Sequence changes in a minibinder designed against an ArsR family regulator

The target was an ArsR family transcriptional regulator from a Candidatus Lokiarchaeota archaeon, with the sequence: MMINEEKIEEKKPIEQIFASKGRIKIIKLLSEKIELNISEIIKRCKSNHTITKKHLKVLTEANIIQEKIYGRIKIYRLRTEDYRVKAIKNLIDLWEKE

The starting design was a minibinder of 71 residues: SAERERAFQLALRNLGVILRFLEARDFDRADRAYEAIRASVERNRPRNPRLAAFVLQLYELTIEEMKRRAQ

Structure prediction before any mutation:
């Protein structure tokens, strides 16, 4: 049985994730609030459902955030166990101390 | 302030470049990216030199930790 390795390569490079101000807002928000549902993310980012869902999908596929599903409720958190994500959070925390 | 936000976005993009090289385990390019960023920071005399120094230290520690984890 052959494994199709071509499908593994679809994730955005991490610096491309930061090219969107909307995604930066979500990352900063989740650094501060730990876990939020999509309604809170939309409200606090002053965005809309369609744009926010798209950003959350990109962040989830890049393994920056985790989507947790409890029935109809979806909750999102930064994957700070990933050292790349920990570095991002450390930069945010450092900047917020000012 | 808009100026502070632009500085943050630049600092985040620089981290992203370093992380991309670290993710590829290209430690030579991660080191070169850090040195180029450090040189640019020193040349441009940041408005907040203390914050800039802490950010550079964060980049350096990130590279060292990822090198350690690769062992």
């Amino acid at each position: 049985m052959m494994i199709n390795e071509e499908k593994i390569e679809e994730k955005k490079p991490i610096e491309q994730i930061f090219a969107s101000k909307g995604r930066i807002k979500i990352i900063k928000l989740l650094s501060e609030k730990i876990e939020l549902n999509i309604s809170e993310i939309i409200k606090r980012c002053k965005s809309n459902h369609t744009i926010t869902k798209k950003h959350l999908k990109v962040l989830t596929e890049a393994n920056i955030i985790q989507e947790k599903i409890y029935g109809r409720i979806k909750i999102y958190r930064l994957r700070t166990e990933d050292y790349r994500v920990k570095a991002i959070k450390n930069l945010i925390d450092l900047w917020e101390k000012e | 302030s808009a100026e502070r936000e632009r500085a943050f976005q630049l600092a985040l993009r620089n981290l992203g470049v370093i992380l991309r090289f670290l993710e590829a385990r290209d430690f030579d390019r991660a080191d070169r990216a850090y040195e180029a960023i450090r040189a640019s920071v020193e040349r441009n005399r940041p408005r907040n030199p203390r914050l800039a120094a802490f950010v550079l230290q964060l980049y350096e520690l990130t590279i060292e930790e990822m090198k350690r984890r690769a062992q």

All structures and effects described here came from computational predictions, and none was measured.

Relative to the starting design, which served as the first parent, F8Y made the predicted interaction with the target far weaker. Phe8, in binder helix 1, had rested against Lys28, Leu91, Ile92 and Trp95 of the target, whereas the tyrosine variant could not be placed reliably. Tyrosine adds only a hydroxyl group, so this largely nonpolar site probably lacked either the room or a hydrogen-bonding partner for it.

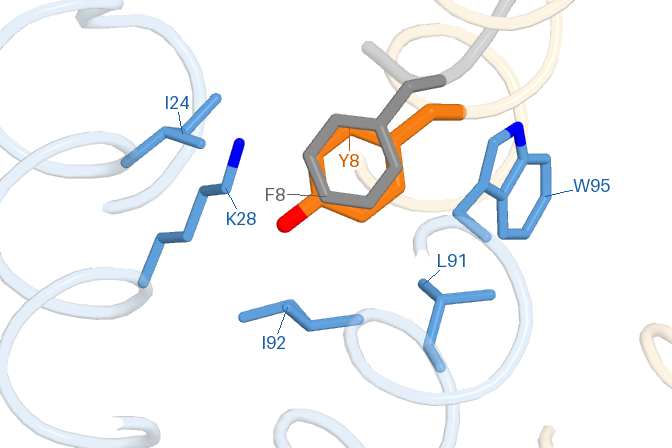
The F8Y site, with the old side chain in gray, the new one in orange, and target residues Ile24, Lys28, Leu91, Ile92 and Trp95 in blue. Only one of the repeated predictions is pictured each time, with dashes for its possible hydrogen bonds; only those that persist from model to model count as bonds in the text.

The verdict on T62W was greatly reduced binding in the prediction. Thr62, in binder helix 3, had only grazed target residues Tyr83 and Ala87, and with tryptophan there no dependable complex emerged. The light contact did not necessarily signal an empty pocket, and the bulky indole may have held the two surfaces apart.

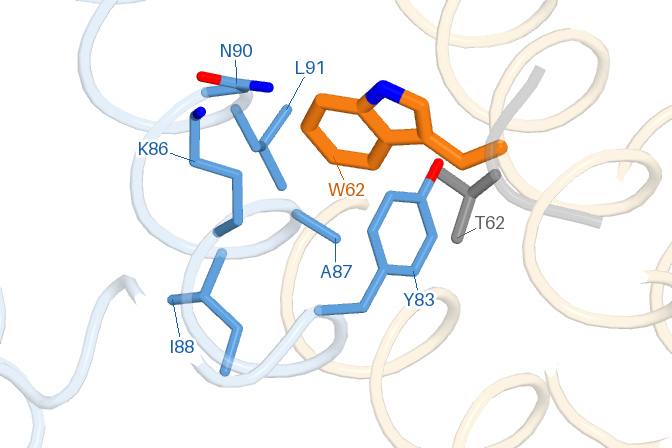
T62W beside target residues Tyr83, Lys86, Ala87, Ile88, Asn90 and Leu91.

F8H was classed as sharply lowering the computed affinity. The binder no longer had a well-defined position on the target, where its phenyl ring had previously met Leu91, Ile92 and Trp95. Histidine, like tyrosine, is aromatic but more polar than phenylalanine, which suggested that a flat ring alone was not enough.

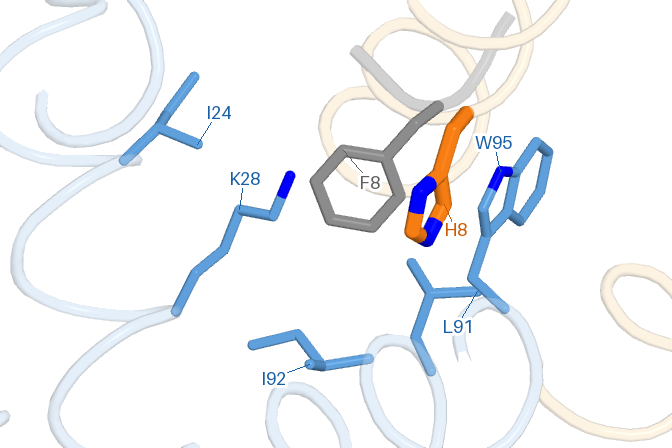
F8H superimposed on the parent's pose, among target residues Ile24, Lys28, Leu91, Ile92 and Trp95.

Compared with the parent, E23D/E65L gave a much weaker modelled interaction. Binder Glu23 had formed a salt bridge with target Arg84, and binder Glu65 had lain against target Tyr83, but the arrangement of the variant was uncertain. The shorter aspartate may have failed to reach the arginine, although its effect could not be separated from that of the leucine.

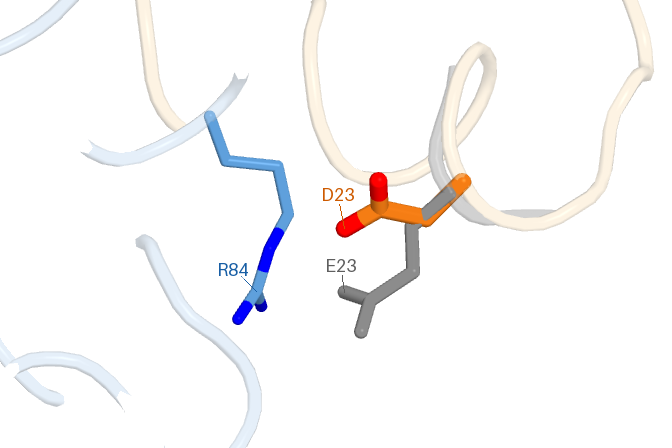
E23D superimposed on the parent's pose, next to target Arg84.

For R4Q, the predicted result was a large loss of binding. Arg4, near the start of binder helix 1, had both lain against target Trp95 and hydrogen-bonded to its backbone. Glutamine can also donate hydrogen bonds, yet it yielded no reliable complex, perhaps because it is too short to make both interactions.

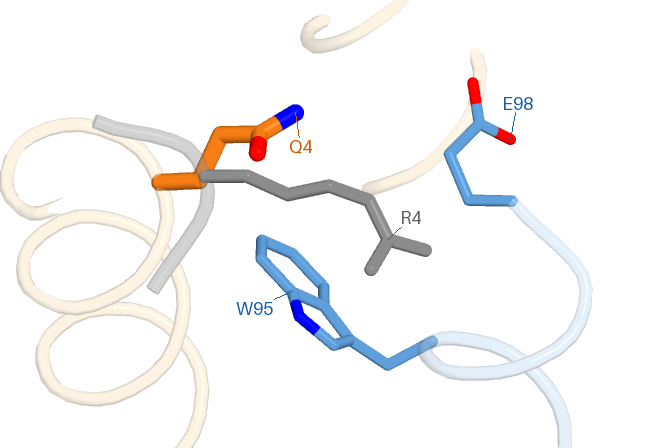
R4Q with target residues Trp95 and Glu98.

R4T was predicted to be strongly affinity-reducing, and it left the binding geometry unresolved. A small, branched threonine presumably could neither extend along target Trp95 nor reach its backbone as arginine had.

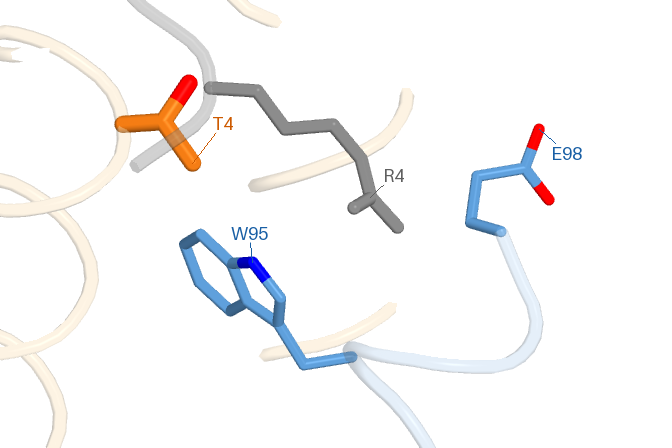
R4T with target residues Trp95 and Glu98.

L19Y/T62L made the computed interaction far weaker than that of the parent. Binder Leu19 had sat among target Ile14, Arg84 and Ile88, with Thr62 at the margin of target Tyr83 and Ala87. The variant had no trustworthy placement. Both mutations added bulk near the same target helix, so crowding was plausible, but neither could be blamed individually.

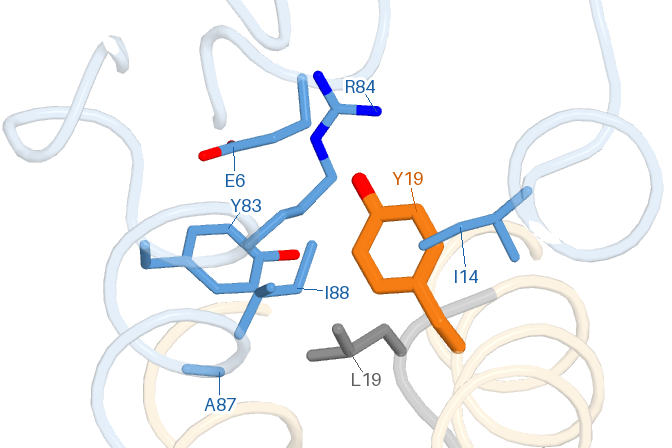
L19Y among target residues including Ile14, Tyr83, Arg84, Ala87 and Ile88.

The verdict on R4E was much poorer predicted binding, with no settled position on the target. Glutamate cannot donate a hydrogen bond to the backbone of target Trp95, and its charge may have been unwelcome near target Glu98. Together, the replacements at position 4 pointed to a need for arginine's length and guanidinium group. None of the mutations to this point was retained.

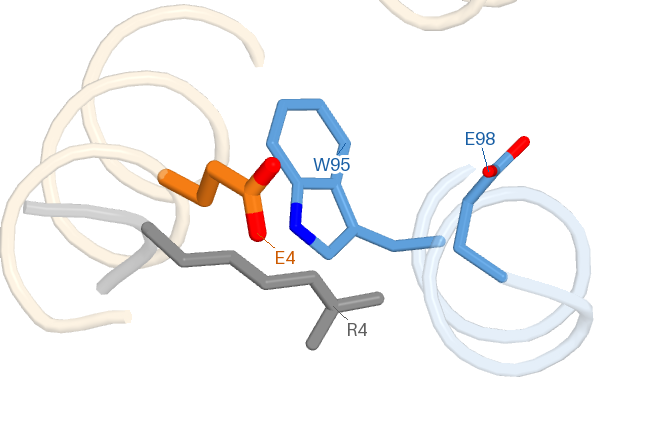
R4E superimposed on the parent's pose, near target residues Trp95 and Glu98.

M66Q was classed as enhancing the predicted affinity. In binder helix 3, glutamine lay against target Tyr83 as methionine had, but the surrounding contacts shifted. The tyrosine lost contact with binder Glu65 and Arg69, met Leu19 and Leu22 of helix 1, and formed a hydrogen bond with the backbone of binder Glu23. A polar amide may have suited this partly polar aromatic residue and allowed it to settle against helix 1. This variant became the parent.

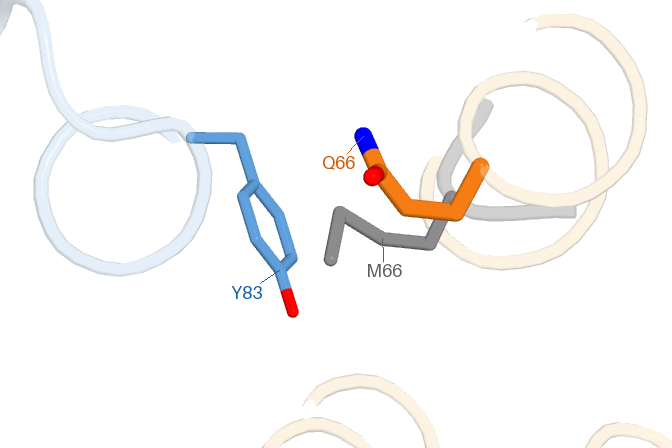
M66Q beside target Tyr83.

Relative to the new parent, R13I/L58F strengthened the modelled interaction. Binder Arg13 had only brushed target Glu15 and Phe18, whereas isoleucine packed against the Phe18 ring. At binder position 58, phenylalanine kept leucine's contacts with target Asn90 and Leu91 and also reached Ala87 and Leu94. Elsewhere, binder Gln9 gained a hydrogen bond to the backbone of target Ala19, and binder Leu19 met target Ala87. The salt bridge from binder Glu5 to target Lys28 was lost, as were the contacts of binder Leu19 and Leu22 with target Tyr83. Broader nonpolar packing probably outweighed these losses, though the share of each mutation was unknown. Both were carried forward with M66Q as the next parent.

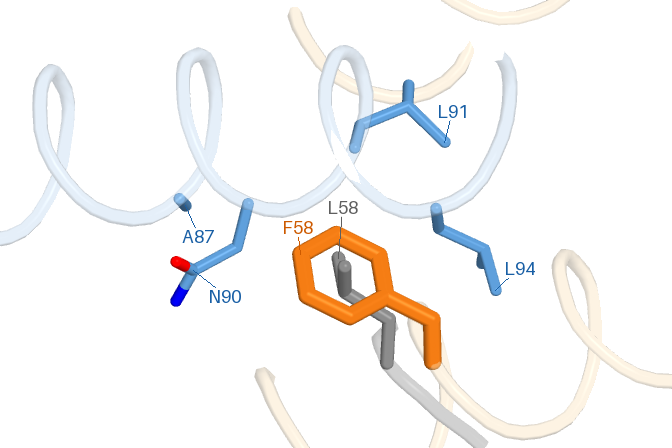
L58F with target residues Ala87, Asn90, Leu91 and Leu94.

For F8N, the computed outcome was severely reduced binding. In this parent, binder Phe8 touched target Ile24, Lys28, Ile92 and Trp95, and replacing it with a small polar amide left no credible bound arrangement. This agreed with the tyrosine and histidine variants in suggesting a site suited to a large, wholly nonpolar side chain.

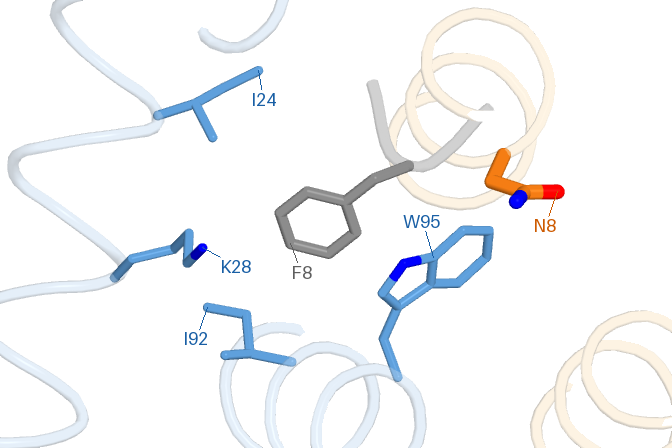
F8N superimposed on the parent's pose, among target residues Ile24, Lys28, Ile92 and Trp95.

V17A was rated as greatly reducing the expected affinity. Val17, in binder helix 1, lay against target Glu15, and alanine kept that contact with no changes elsewhere. The contacts therefore did not explain the loss.

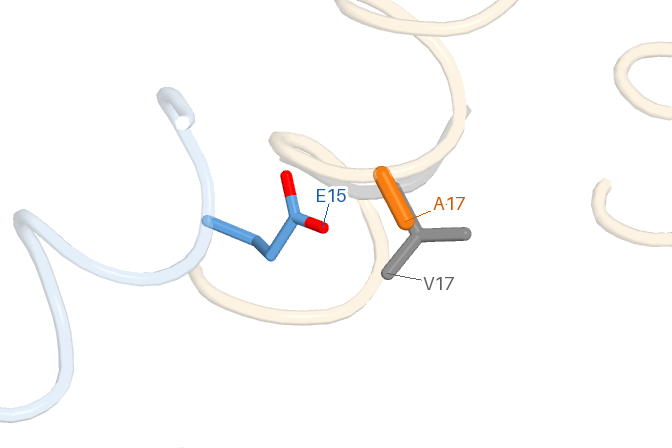
V17A beside target Glu15.

Against the parent, G16L made the predicted interaction far weaker. Binder Gly16 had scarcely touched target Ile14, Glu15 and Phe18, while leucine pressed against all of them and Ile88. Binder Phe8 and Leu12 also gained contacts with target Leu91 and Ile88, respectively. However, binder Ile13 lost its packing against target Phe18, as did binder Arg20 against target Glu15. Glycine may have allowed a close approach of helix 1 that leucine disturbed, despite the added contacts.

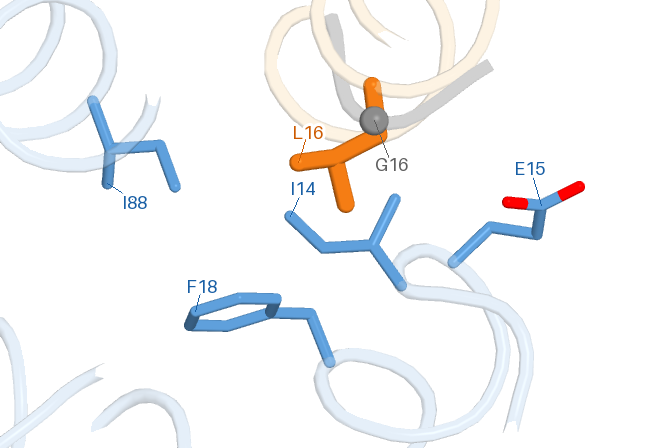
G16L among target residues Ile14, Glu15, Phe18 and Ile88.

The verdict on E5Q was essentially unchanged binding in the prediction. Binder Glu5, having already lost its salt bridge, only skimmed target Lys21, and glutamine made no consistent contact. The charge thus seemed to matter little in this parent, and the mutation was not kept.

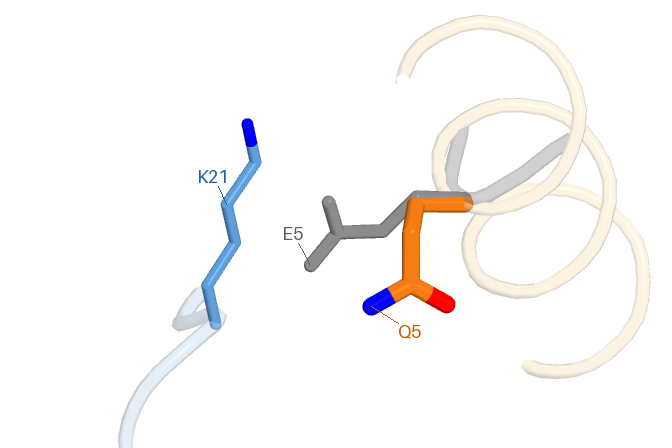
E5Q near target Lys21.

Q9N/R20E was predicted to lower affinity substantially. Binder Gln9 had hydrogen-bonded to the backbone of target Phe18 and Ala19 and lain against Ile24, whereas the shorter asparagine merely grazed Ile24. Reversing the charge of binder Arg20 removed its salt bridge with target Glu15, and the glutamate instead contacted target Pro13 and Ile14, hydrogen-bonding to the latter's backbone. Binder Phe8 and Ile13 also lost their respective contacts with target Ile24 and Phe18. The new hydrogen bond apparently did not compensate, but either mutation could have caused the decline.

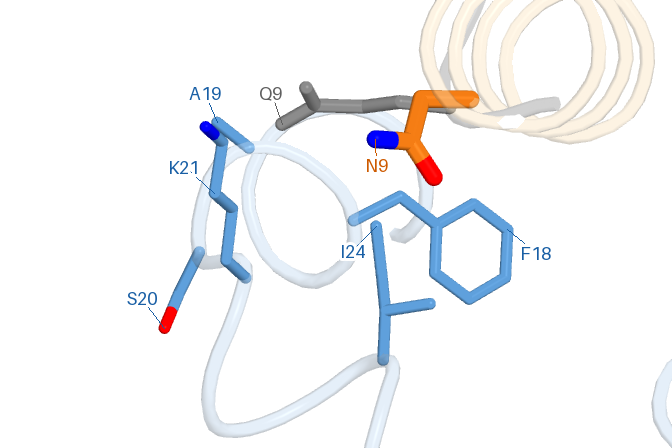
Q9N with target residues Phe18, Ala19, Ser20, Lys21 and Ile24.

Relative to the parent, L12W left the modelled interaction much weaker. Binder Leu12 had fitted between target Phe18, Ile24 and Leu91, and the tryptophan variant could not be positioned with any certainty. The site was hydrophobic but probably too confined for an indole.

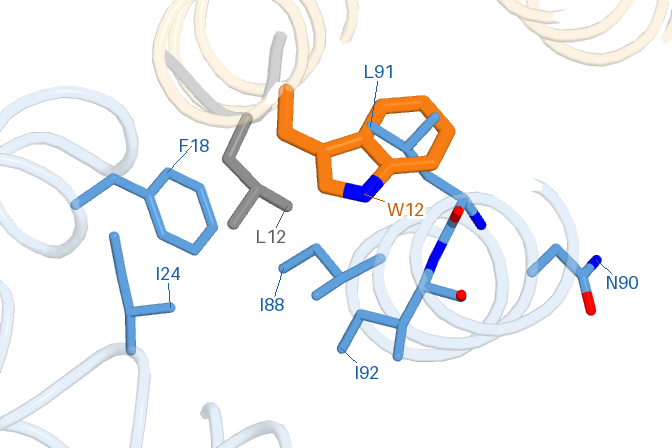
L12W superimposed on the parent's pose, among target residues including Phe18, Ile24, Ile88 and Leu91.

For A7E, the predicted result was reduced binding. Glutamate touched target Trp95 as binder Ala7 had. New contacts joined binder Leu22 to target Tyr83 and binder Phe54 to target Asn90, and binder Arg50 hydrogen-bonded to the backbone of target Lys97. In exchange, binder Ala11, Leu19 and Leu51 lost contact with target Trp95, Ala87 and Glu98, respectively. A larger, charged side chain may have unsettled the fit around the tryptophan, and the parent was retained.

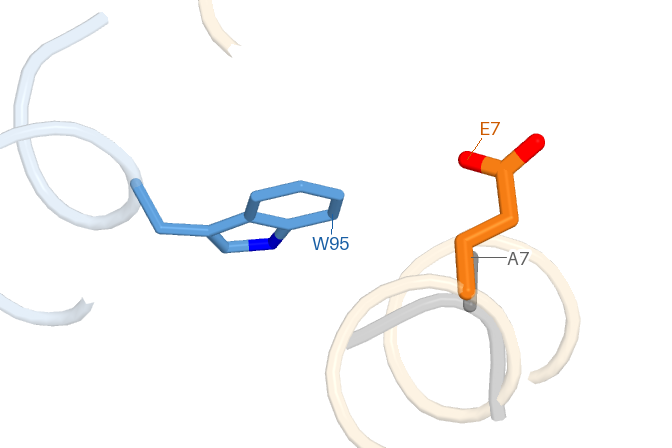
A7E beside target Trp95.

The best design overall carried R13I/L58F/M66Q, had a confidently modelled interface, and was predicted to bind far better than the starting design. Its sequence was: SAERERAFQLALINLGVILRFLEARDFDRADRAYEAIRASVERNRPRNPRLAAFVLQFYELTIEEQKRRAQ

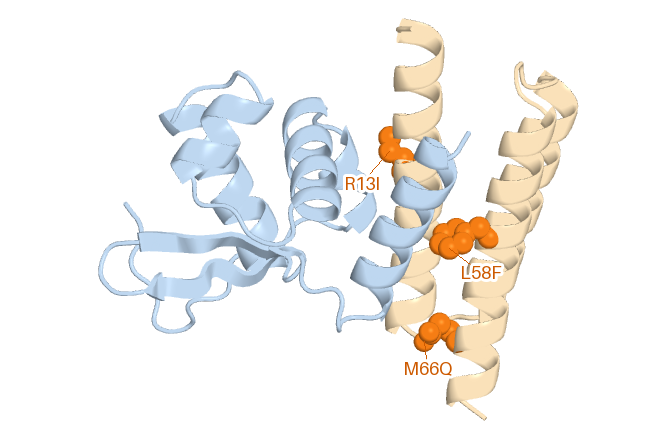
The final complex, with the target in pale blue, the binder in pale orange, and the side chains changed by R13I/L58F/M66Q as orange spheres.

Taken together, the predictions favored a binder that covered the target's nonpolar surface, notably Phe18, Ile24, Ile88, Leu91 and Trp95, with closely fitting side chains. Binder helix 1 supplied Phe8, Leu12, Leu15 and Leu19, with small alanines at positions 7 and 11 against the tryptophan. Helix 3 added Leu51, Phe54 and Val55, although these, like Ala11 and Leu15, were never varied. Isoleucine at position 13 and phenylalanine at 58 were favored as a pair, and glutamine was preferred to methionine at 66, beside target Tyr83.

Around this core, the predictions favored long polar side chains on the binder: Arg4 and Gln9 reaching the target backbone, and Arg20 and Glu23 pairing with target Glu15 and Arg84. Of these, only Arg4 was tested alone. The predictions disfavored added polarity at position 8, shorter side chains at 4 and 17, glutamate at 7, and extra bulk at 12, 16 and 62, even where the original residue had hardly touched the target.